Design review: an antibody Fv against a Clostridiaceae putative Se/S carrier protein-like domain

The target is a putative Se/S carrier protein-like domain-containing protein from Clostridiaceae, possibly one domain of it. All structures and binding outcomes here come from modelling, not measurement.

Target sequence: MSQQGFYVVVFDSTHHAISAEKQLKKEKIAFNVIPTPREITASCGLSIKFNAEVLGTVQKVVEQENIAVKGVYIIEKLHDRKRVTQVS

Starting Fv: VH: QVQLQESGAEVMKPGASVKISCKATGYTSDDSYVEWVKQRPGHGLEWIGEIYLGDGKAYYNEKFKGKATFTADTSSNTAYMQLSSLTSEDSAVYYCARYFKSGQYWGQGTTLTVSS VL: DIELTQSPATLSVTPGDSVSLSCRASQSIDGFYHWYQQKSHESPRLLIKYTMFRESGIPSRFSGSGSGTDFTLSINSVETEDFGMYFCQQLYNSIRTFGGGTKLEIK

Predicted structure:
Amino acid sequence: MSQQGFYVVVFDSTHHAISAEKQLKKEKIAFNVIPTPREITASCGLSIKFNAEVLGTVQKVVEQENIAVKGVYIIEKLHDRKRVTQVS
Amino acid sequence: QVQLQESGAEVMKPGASVKISCKATGYTSDDSYVEWVKQRPGHGLEWIGEIYLGDGKAYYNEKFKGKATFTADTSSNTAYMQLSSLTSEDSAVYYCARYFKSGQYWGQGTTLTVSS
Amino acid sequence: DIELTQSPATLSVTPGDSVSLSCRASQSIDGFYHWYQQKSHESPRLLIKYTMFRESGIPSRFSGSGSGTDFTLSINSVETEDFGMYFCQQLYNSIRTFGGGTKLEIK
Repeated sequence: MSQQGFYVVVFDSTHHAISAEKQLKKEKIAFNVIPTPREITASCGLSIKFNAEVLGTVQKVVEQENIAVKGVYIIEKLHDRKRVTQVS
Repeated sequence: QVQLQESGAEVMKPGASVKISCKATGYTSDDSYVEWVKQRPGHGLEWIGEIYLGDGKAYYNEKFKGKATFTADTSSNTAYMQLSSLTSEDSAVYYCARYFKSGQYWGQGTTLTVSS
Repeated sequence: DIELTQSPATLSVTPGDSVSLSCRASQSIDGFYHWYQQKSHESPRLLIKYTMFRESGIPSRFSGSGSGTDFTLSINSVETEDFGMYFCQQLYNSIRTFGGGTKLEIK
């Protein structure tokens, strides 16, 4: 994981998050399933956390498998807090 | 849609102080930063610093410490930058920019002319 | 401070040409940089955020790439509306810096 920040892909449903996890495991890349950070949304749910080096692979899998993505975010360290940015 | 409106152009004498405002209309959030940027002809863009609206804490480029002071009034959705002890080197266009989760927005710029 | 060096300083092209603008960082910045366009008498406009993500409303002829210290903005088939200044900005540490800019002008 980059010390300055990481990516989070957020899905329309927990079902889509689980589907994404299943497909990403086949790619043998580093990622984590996490509760969707509250900094992104107040709604609960599951998301995929990963760093920049695997972004291309994550995007490709999600597109190829037609998994509905609510958004892609970066969460970064800024001063002594976190900053959330939607990148797609 | 968010829009940022800066205060109008200023002509000031050396040694004076000026306060530039940056008002946001449309969707806003206190979980955001207002950044300030200086642009002089031939010098490109210089980042002055930023203020976090959630707690009012300001962070400055070391070059501008003592020159710039940031404040904000969240009830009016307005951020301010005060420039003190003006010199001709402070003559520039000053931009505010606001960074939300969904996008980045820039003010139209405030031209400051410092002349004797 | 992290320094950003943009090259070339000026790039003269004919509409329809494809071009690449370079930004080199003085240290690795982990893809924490943006590309901006600024036309005469206008505010900067965010084009590409975090290396490769186009901002909403930006034409697909703009793309970003790079890693480590070397970053590129590509414009496929330059249009007359694309002429102006281009700046990179790093967001890796708490002190932001901009590159010196590349002027894209009509040949």

Binder residues carry H: (heavy) or L: (light), and target residues have no prefix. Numbering is sequential along each chain rather than following an antibody scheme.

The starting heavy chain gathers around the target's L78 to R81 turn, with salt bridges from H:D55 to R81 and from H:K57 to D80. CDR-H3 follows the strand from R83 to Q86. The light chain covers the sheet around Y7, I74, E76, T85 and V87 and reaches the N-terminus. Each mutant is made from and compared with the best design so far, called the reference, which begins as this Fv.

1. H:Y99W + L:L91I. H:Y99 in CDR-H3 rests on R83 and T85, while L:L91 in CDR-L3 only grazes E76 and R83. The predicted interaction with the target is essentially unaffected, and the reference stays. The tryptophan touches only T85, the isoleucine has no steady partner, and L:D30 loses its hydrogen bond to S2. The larger ring adds no contact in this setting.

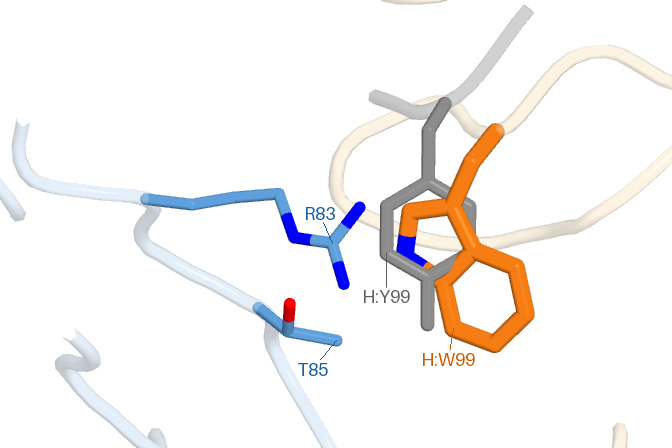
H:Y99W beside R83 and T85, with the old side chain in gray, the new one in orange and target residues in blue. Here and below, any dashes link polar atoms that lie close in one sampled model; the text counts only contacts that most of the models share.

2. H:Y33F. This CDR-H1 tyrosine lies against L78, H79 and R81. The computed binding call is unchanged, so the substitution is not kept. Phenylalanine meets the same residues, suggesting that the ring does the work and the hydroxyl is dispensable.

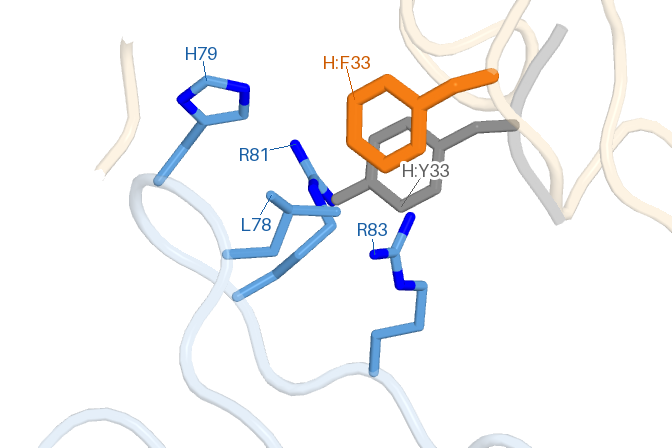
H:Y33F among L78, H79, R81 and R83.

3. L:G31F. The CDR-L1 glycine has no stable contact with the target. The mutant is predicted to bind better and becomes the reference. The new ring settles against Y7, A52 and I74, probably burying a hydrophobic patch that glycine leaves uncovered. Elsewhere, L:S94 gains contact with L78 and a hydrogen bond to the H79 backbone.

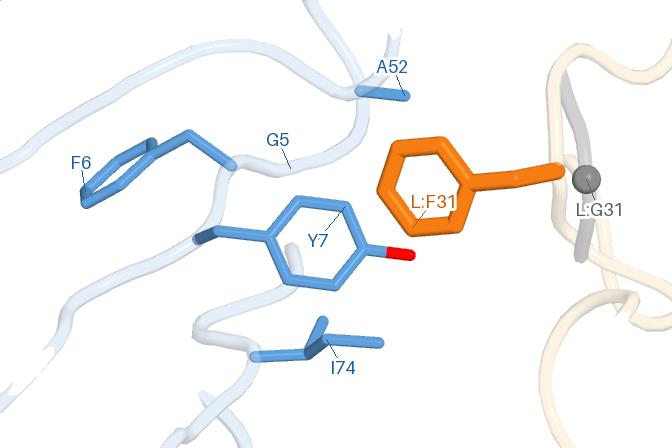
L:G31F with G5, F6, Y7, A52 and I74.

4. H:Y33F + L:Y50F. In this reference, H:Y33 touches L78 and H79 and hydrogen-bonds to R81. L:Y50 in CDR-L2 covers I74, E76, T85 and V87, with a hydrogen bond to E76. The mutant keeps its predicted affinity and is not adopted. H:F33 meets L78, R81 and R83, while L:F50 retains only I74 and T85. L:S94 lets go of the turn, but gains elsewhere, including a salt bridge from H:E35 to R83, may offset the losses.

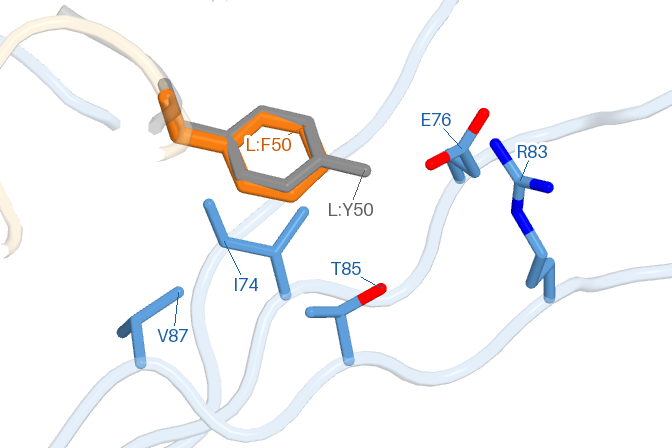
L:Y50F over I74, E76, R83, T85 and V87.

5. H:Y33F + L:F53H. H:Y33 starts as in mutant 4, and L:F53 in CDR-L2 leans on Y7, L55 and V87. For predicted binding the pair is beneficial, and both substitutions enter the reference. H:F33 lies against L78, H79 and R81. The histidine gives up L55, keeps Y7 and V87, and adds a hydrogen bond to Y7. Since H:Y33F alone was neutral earlier, that bond is a plausible explanation, though L:F53H is never tested alone.

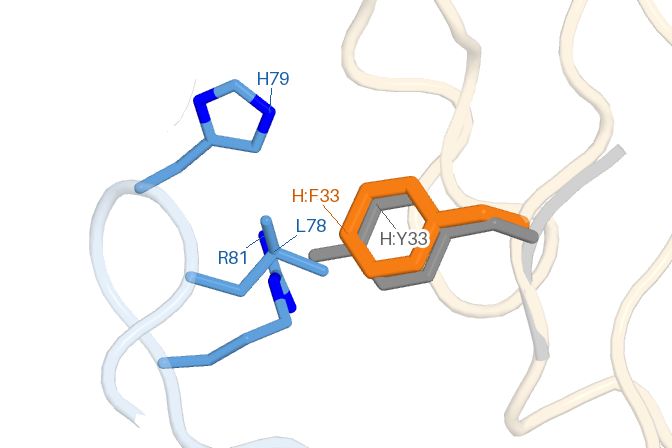
H:Y33F against L78, H79 and R81.

6. H:D55E + H:Y59K. In CDR-H2, H:D55 forms a salt bridge with R81, and H:Y59 rests on H79 while hydrogen-bonding to D80 and R81. The modelled interaction suffers badly, and the reference holds. The longer glutamate loses the salt bridge and sits near the like-charged D80, while the lysine hardly reaches H79. H:E50 and L:S94 also lose their hydrogen bonds to H79. The turn appears to need precise geometry as well as suitable charge, though either substitution could be responsible.

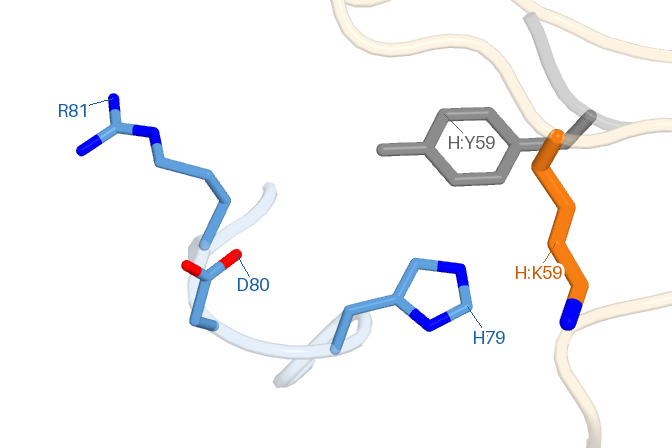
H:Y59K near H79, D80 and R81.

7. H:Y99W + L:Y92H. H:Y99 now only brushes R83, and L:Y92 in CDR-L3 touches Q4. The computed binding call improves, making this the new reference. The tryptophan lies across R83 and T85 and hydrogen-bonds to T85, the histidine has no lasting contact, and H:K101 picks up Y73. An indole offers a broad face and a hydrogen-bond donor, which could suit this strand. However, H:Y99W brought no gain in mutant 1, so the partner substitution or the background may matter.

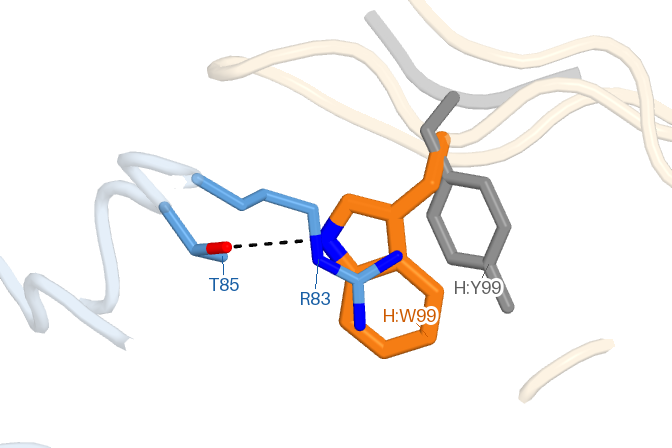
H:Y99W alongside R83 and T85.

8. H:W99Y + L:Y50L. H:W99 spans R83 and T85 with its hydrogen bond to T85. L:Y50 covers I74, E76 and T85 and hydrogen-bonds to E76 and T85. The mutant is predicted to bind far worse and is set aside. The restored tyrosine scarcely meets R83, and the leucine keeps I74 and T85 without hydrogen bonds. L:S94 also releases H79. Weakening both side chains that meet T85 probably loosens the middle of the interface.

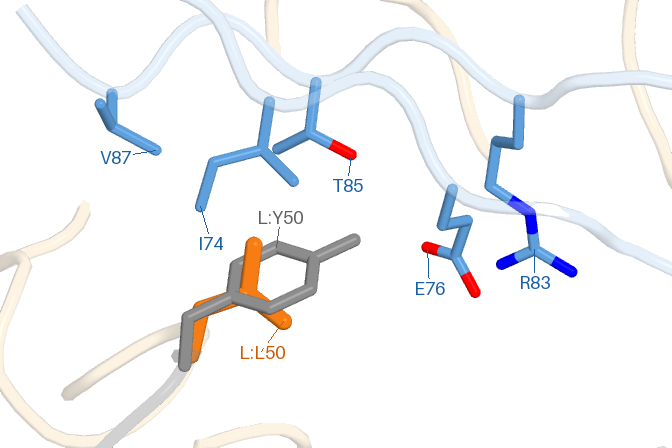
L:Y50L facing I74, E76, R83, T85 and V87.

9. L:S28P + L:Y50F. L:S28 in CDR-L1 just skims M1, and L:Y50 starts as in mutant 8. Expected affinity holds about level, and the reference is retained. The proline makes no steady contact. The phenylalanine still covers I74, E76 and T85 without hydrogen bonds, which, with mutant 4, suggests that the ring matters more than its hydroxyl.

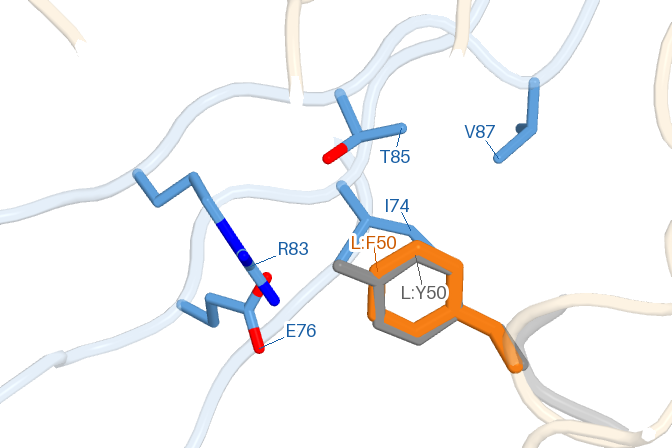
L:Y50F with I74, E76, R83, T85 and V87.

10. H:Y52S + L:S94K. H:Y52 in CDR-H2 lies along R81, and L:S94 in CDR-L3 touches H79 and hydrogen-bonds to its backbone. The pair is strongly detrimental to predicted binding and is dropped. The serine barely reaches R81, and the lysine finds no stable partner. Losing support on two parts of the turn is the likely cost, and a new H:E35 salt bridge to R83 does not make up for it.

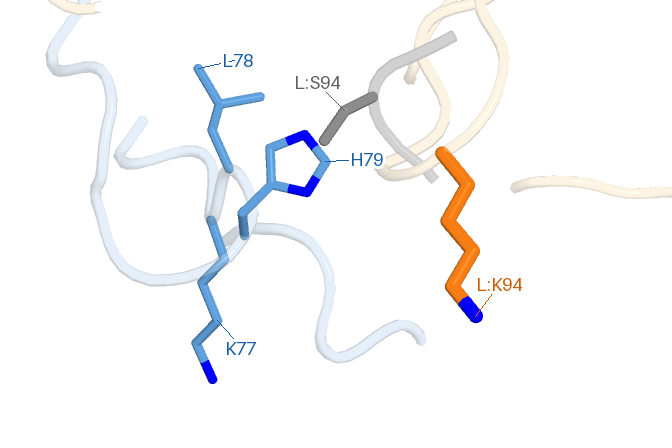
L:S94K next to K77, L78 and H79.

11. H:F33R + L:D30E. H:F33 sits against L78, H79 and R81, and L:D30 in CDR-L1 touches M1. The predicted interaction suffers, so neither substitution is carried forward. The arginine leaves the turn and lies against the like-charged R83, while the glutamate has no steady contact. H:W99 also loses its hold on R83 and T85. Charge repulsion and lost aromatic packing are plausible causes, although L:D30E may contribute.

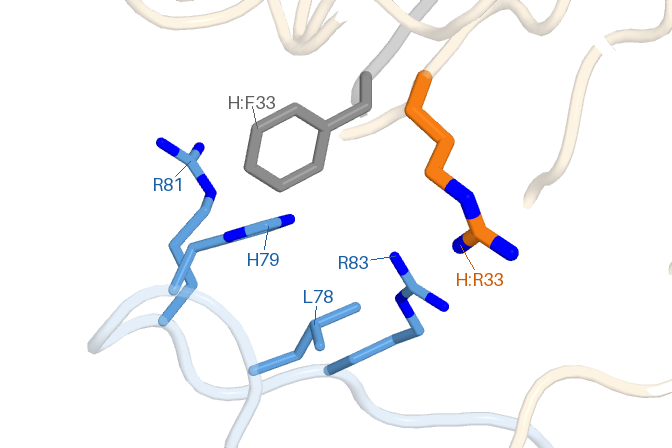
H:F33R amid L78, H79, R81 and R83.

12. H:W99F + L:F32Y. H:W99 starts as in mutant 8, and L:F32 in CDR-L1 rests on Q4 and E76. The computed binding call is weaker, and the reference stands. H:F99 makes only glancing contact with R83. L:Y32 keeps the old contacts and adds hydrogen bonds to the Q4 and G5 backbone. The contacts point toward the lost indole as the cost, but the substitutions are not separated.

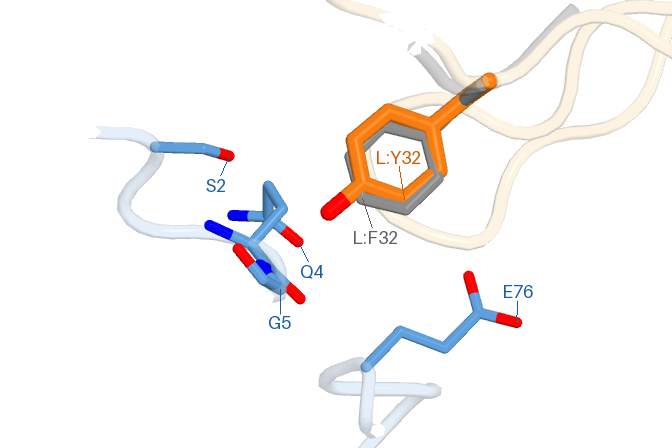
L:F32Y near S2, Q4, G5 and E76.

13. L:Y50I + L:R96D. L:Y50 starts as in mutant 8, and L:R96 in CDR-L3 touches L78 while sitting near the like-charged R83. The modelled interface binds far worse, and the mutant is not kept. The isoleucine holds only I74 and T85. Although the charge reversal might be expected to attract R83, the short aspartate makes no steady contact. Lost coverage of E76 and L78 may outweigh any relief from repulsion.

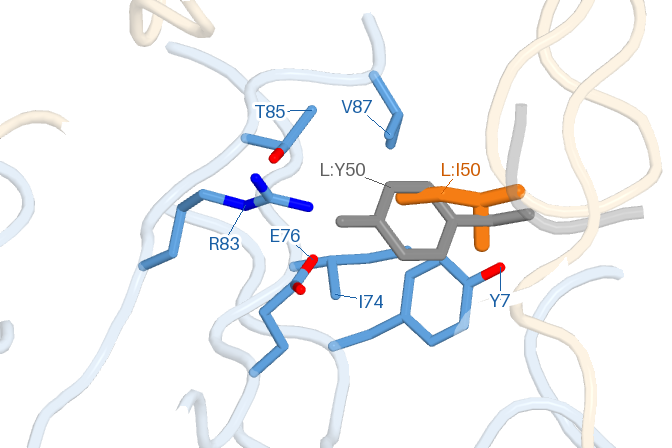
L:Y50I with Y7, I74, E76, R83, T85 and V87.

14. L:Y50M + L:S94G. L:Y50 again covers I74, E76 and T85, and L:S94 holds H79. The mutant loses a great deal of predicted affinity, leaving the reference in place. The methionine reaches I74 and E76 but not T85, and the glycine only brushes H79. H:W99 also loses its packing against T85. A flexible chain seems a poor replacement for the flat ring, though the lost serine hydrogen bond may share the blame.

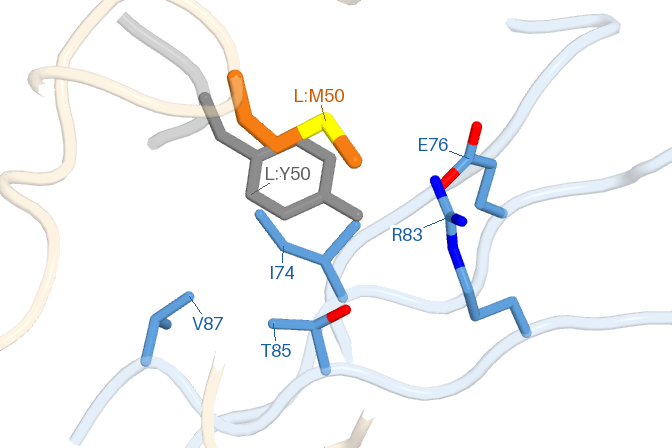
L:Y50M above I74, E76, R83, T85 and V87.

15. L:F32S. The phenylalanine rests on Q4 and E76. The substitution is neutral for predicted binding and is not adopted. The serine hydrogen-bonds to E76, while neighboring L:F31 loses contact with Y7. A polar contact can apparently replace the ring's packing here.

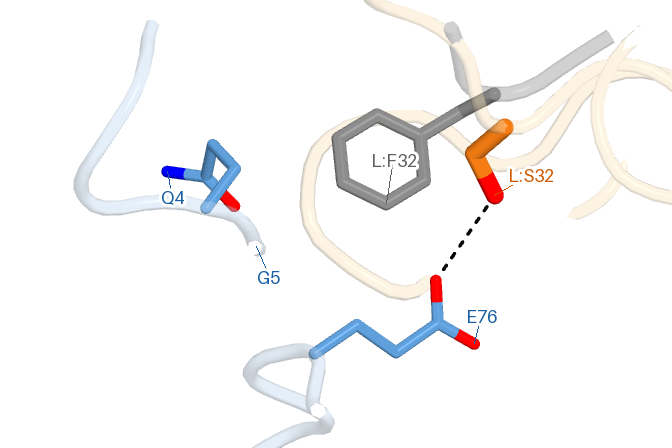
L:F32S beside Q4, G5 and E76.

16. H:Y52F. The tyrosine lies along R81. The modelled interaction is about the same, and the reference stays. Phenylalanine keeps that contact, consistent with an aromatic face supporting the arginine without needing a hydroxyl.

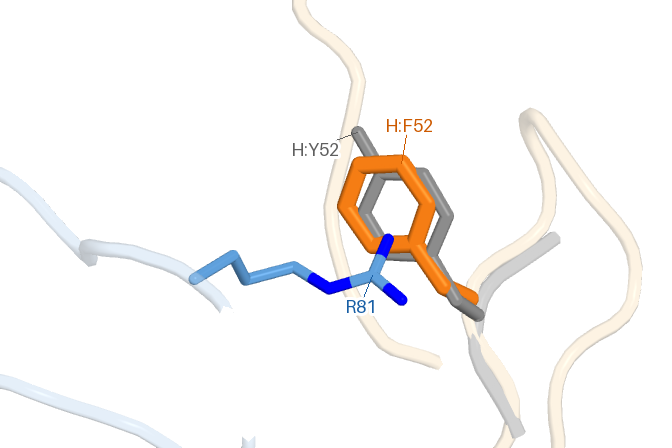
H:Y52F against R81.

The best design is mutant 7, which carries H:Y33F + H:Y99W + L:G31F + L:F53H + L:Y92H. It is predicted to bind far better than the starting Fv, and its interface is modelled with confidence.

Final Fv: VH: QVQLQESGAEVMKPGASVKISCKATGYTSDDSFVEWVKQRPGHGLEWIGEIYLGDGKAYYNEKFKGKATFTADTSSNTAYMQLSSLTSEDSAVYYCARWFKSGQYWGQGTTLTVSS VL: DIELTQSPATLSVTPGDSVSLSCRASQSIDFFYHWYQQKSHESPRLLIKYTMHRESGIPSRFSGSGSGTDFTLSINSVETEDFGMYFCQQLHNSIRTFGGGTKLEIK

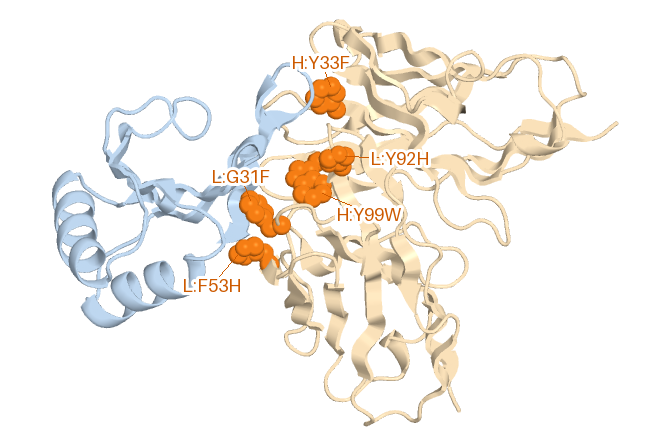
The final complex, with the target in pale blue, the binder in pale orange and side chains that differ from the start as orange spheres.

On the target's sheet, the predictions favor aromatic coverage. The clearest gain comes from phenylalanine at L:31, over Y7, A52 and I74. L:50 accepts tyrosine or phenylalanine over I74, E76 and T85. The favored design also has histidine at L:53 bonding to Y7 and tryptophan at H:99 across R83 and T85, though each arrives with another substitution. L:32 is more permissive and tolerates serine.

At the L78 to R81 turn, the predictions favor tyrosine or phenylalanine at H:33 and H:52. They also favor keeping the polar network: H:E50 and L:S94 on H79, H:K57 and H:Y59 on D80, and H:D55 on R81. H:K101 and L:K49 remain bonded to the Q86 backbone, but their importance is untested.

The changes to avoid are non-aromatic side chains at L:50, smaller rings at H:99, arginine at H:33, aspartate at L:96, and disruption of H:Y52's ring, H:D55, H:Y59 or L:S94. Each warning rests on paired substitutions, so individual costs are uncertain. Overall, the predictions favor covering exposed hydrophobic surface while preserving the geometry around the turn.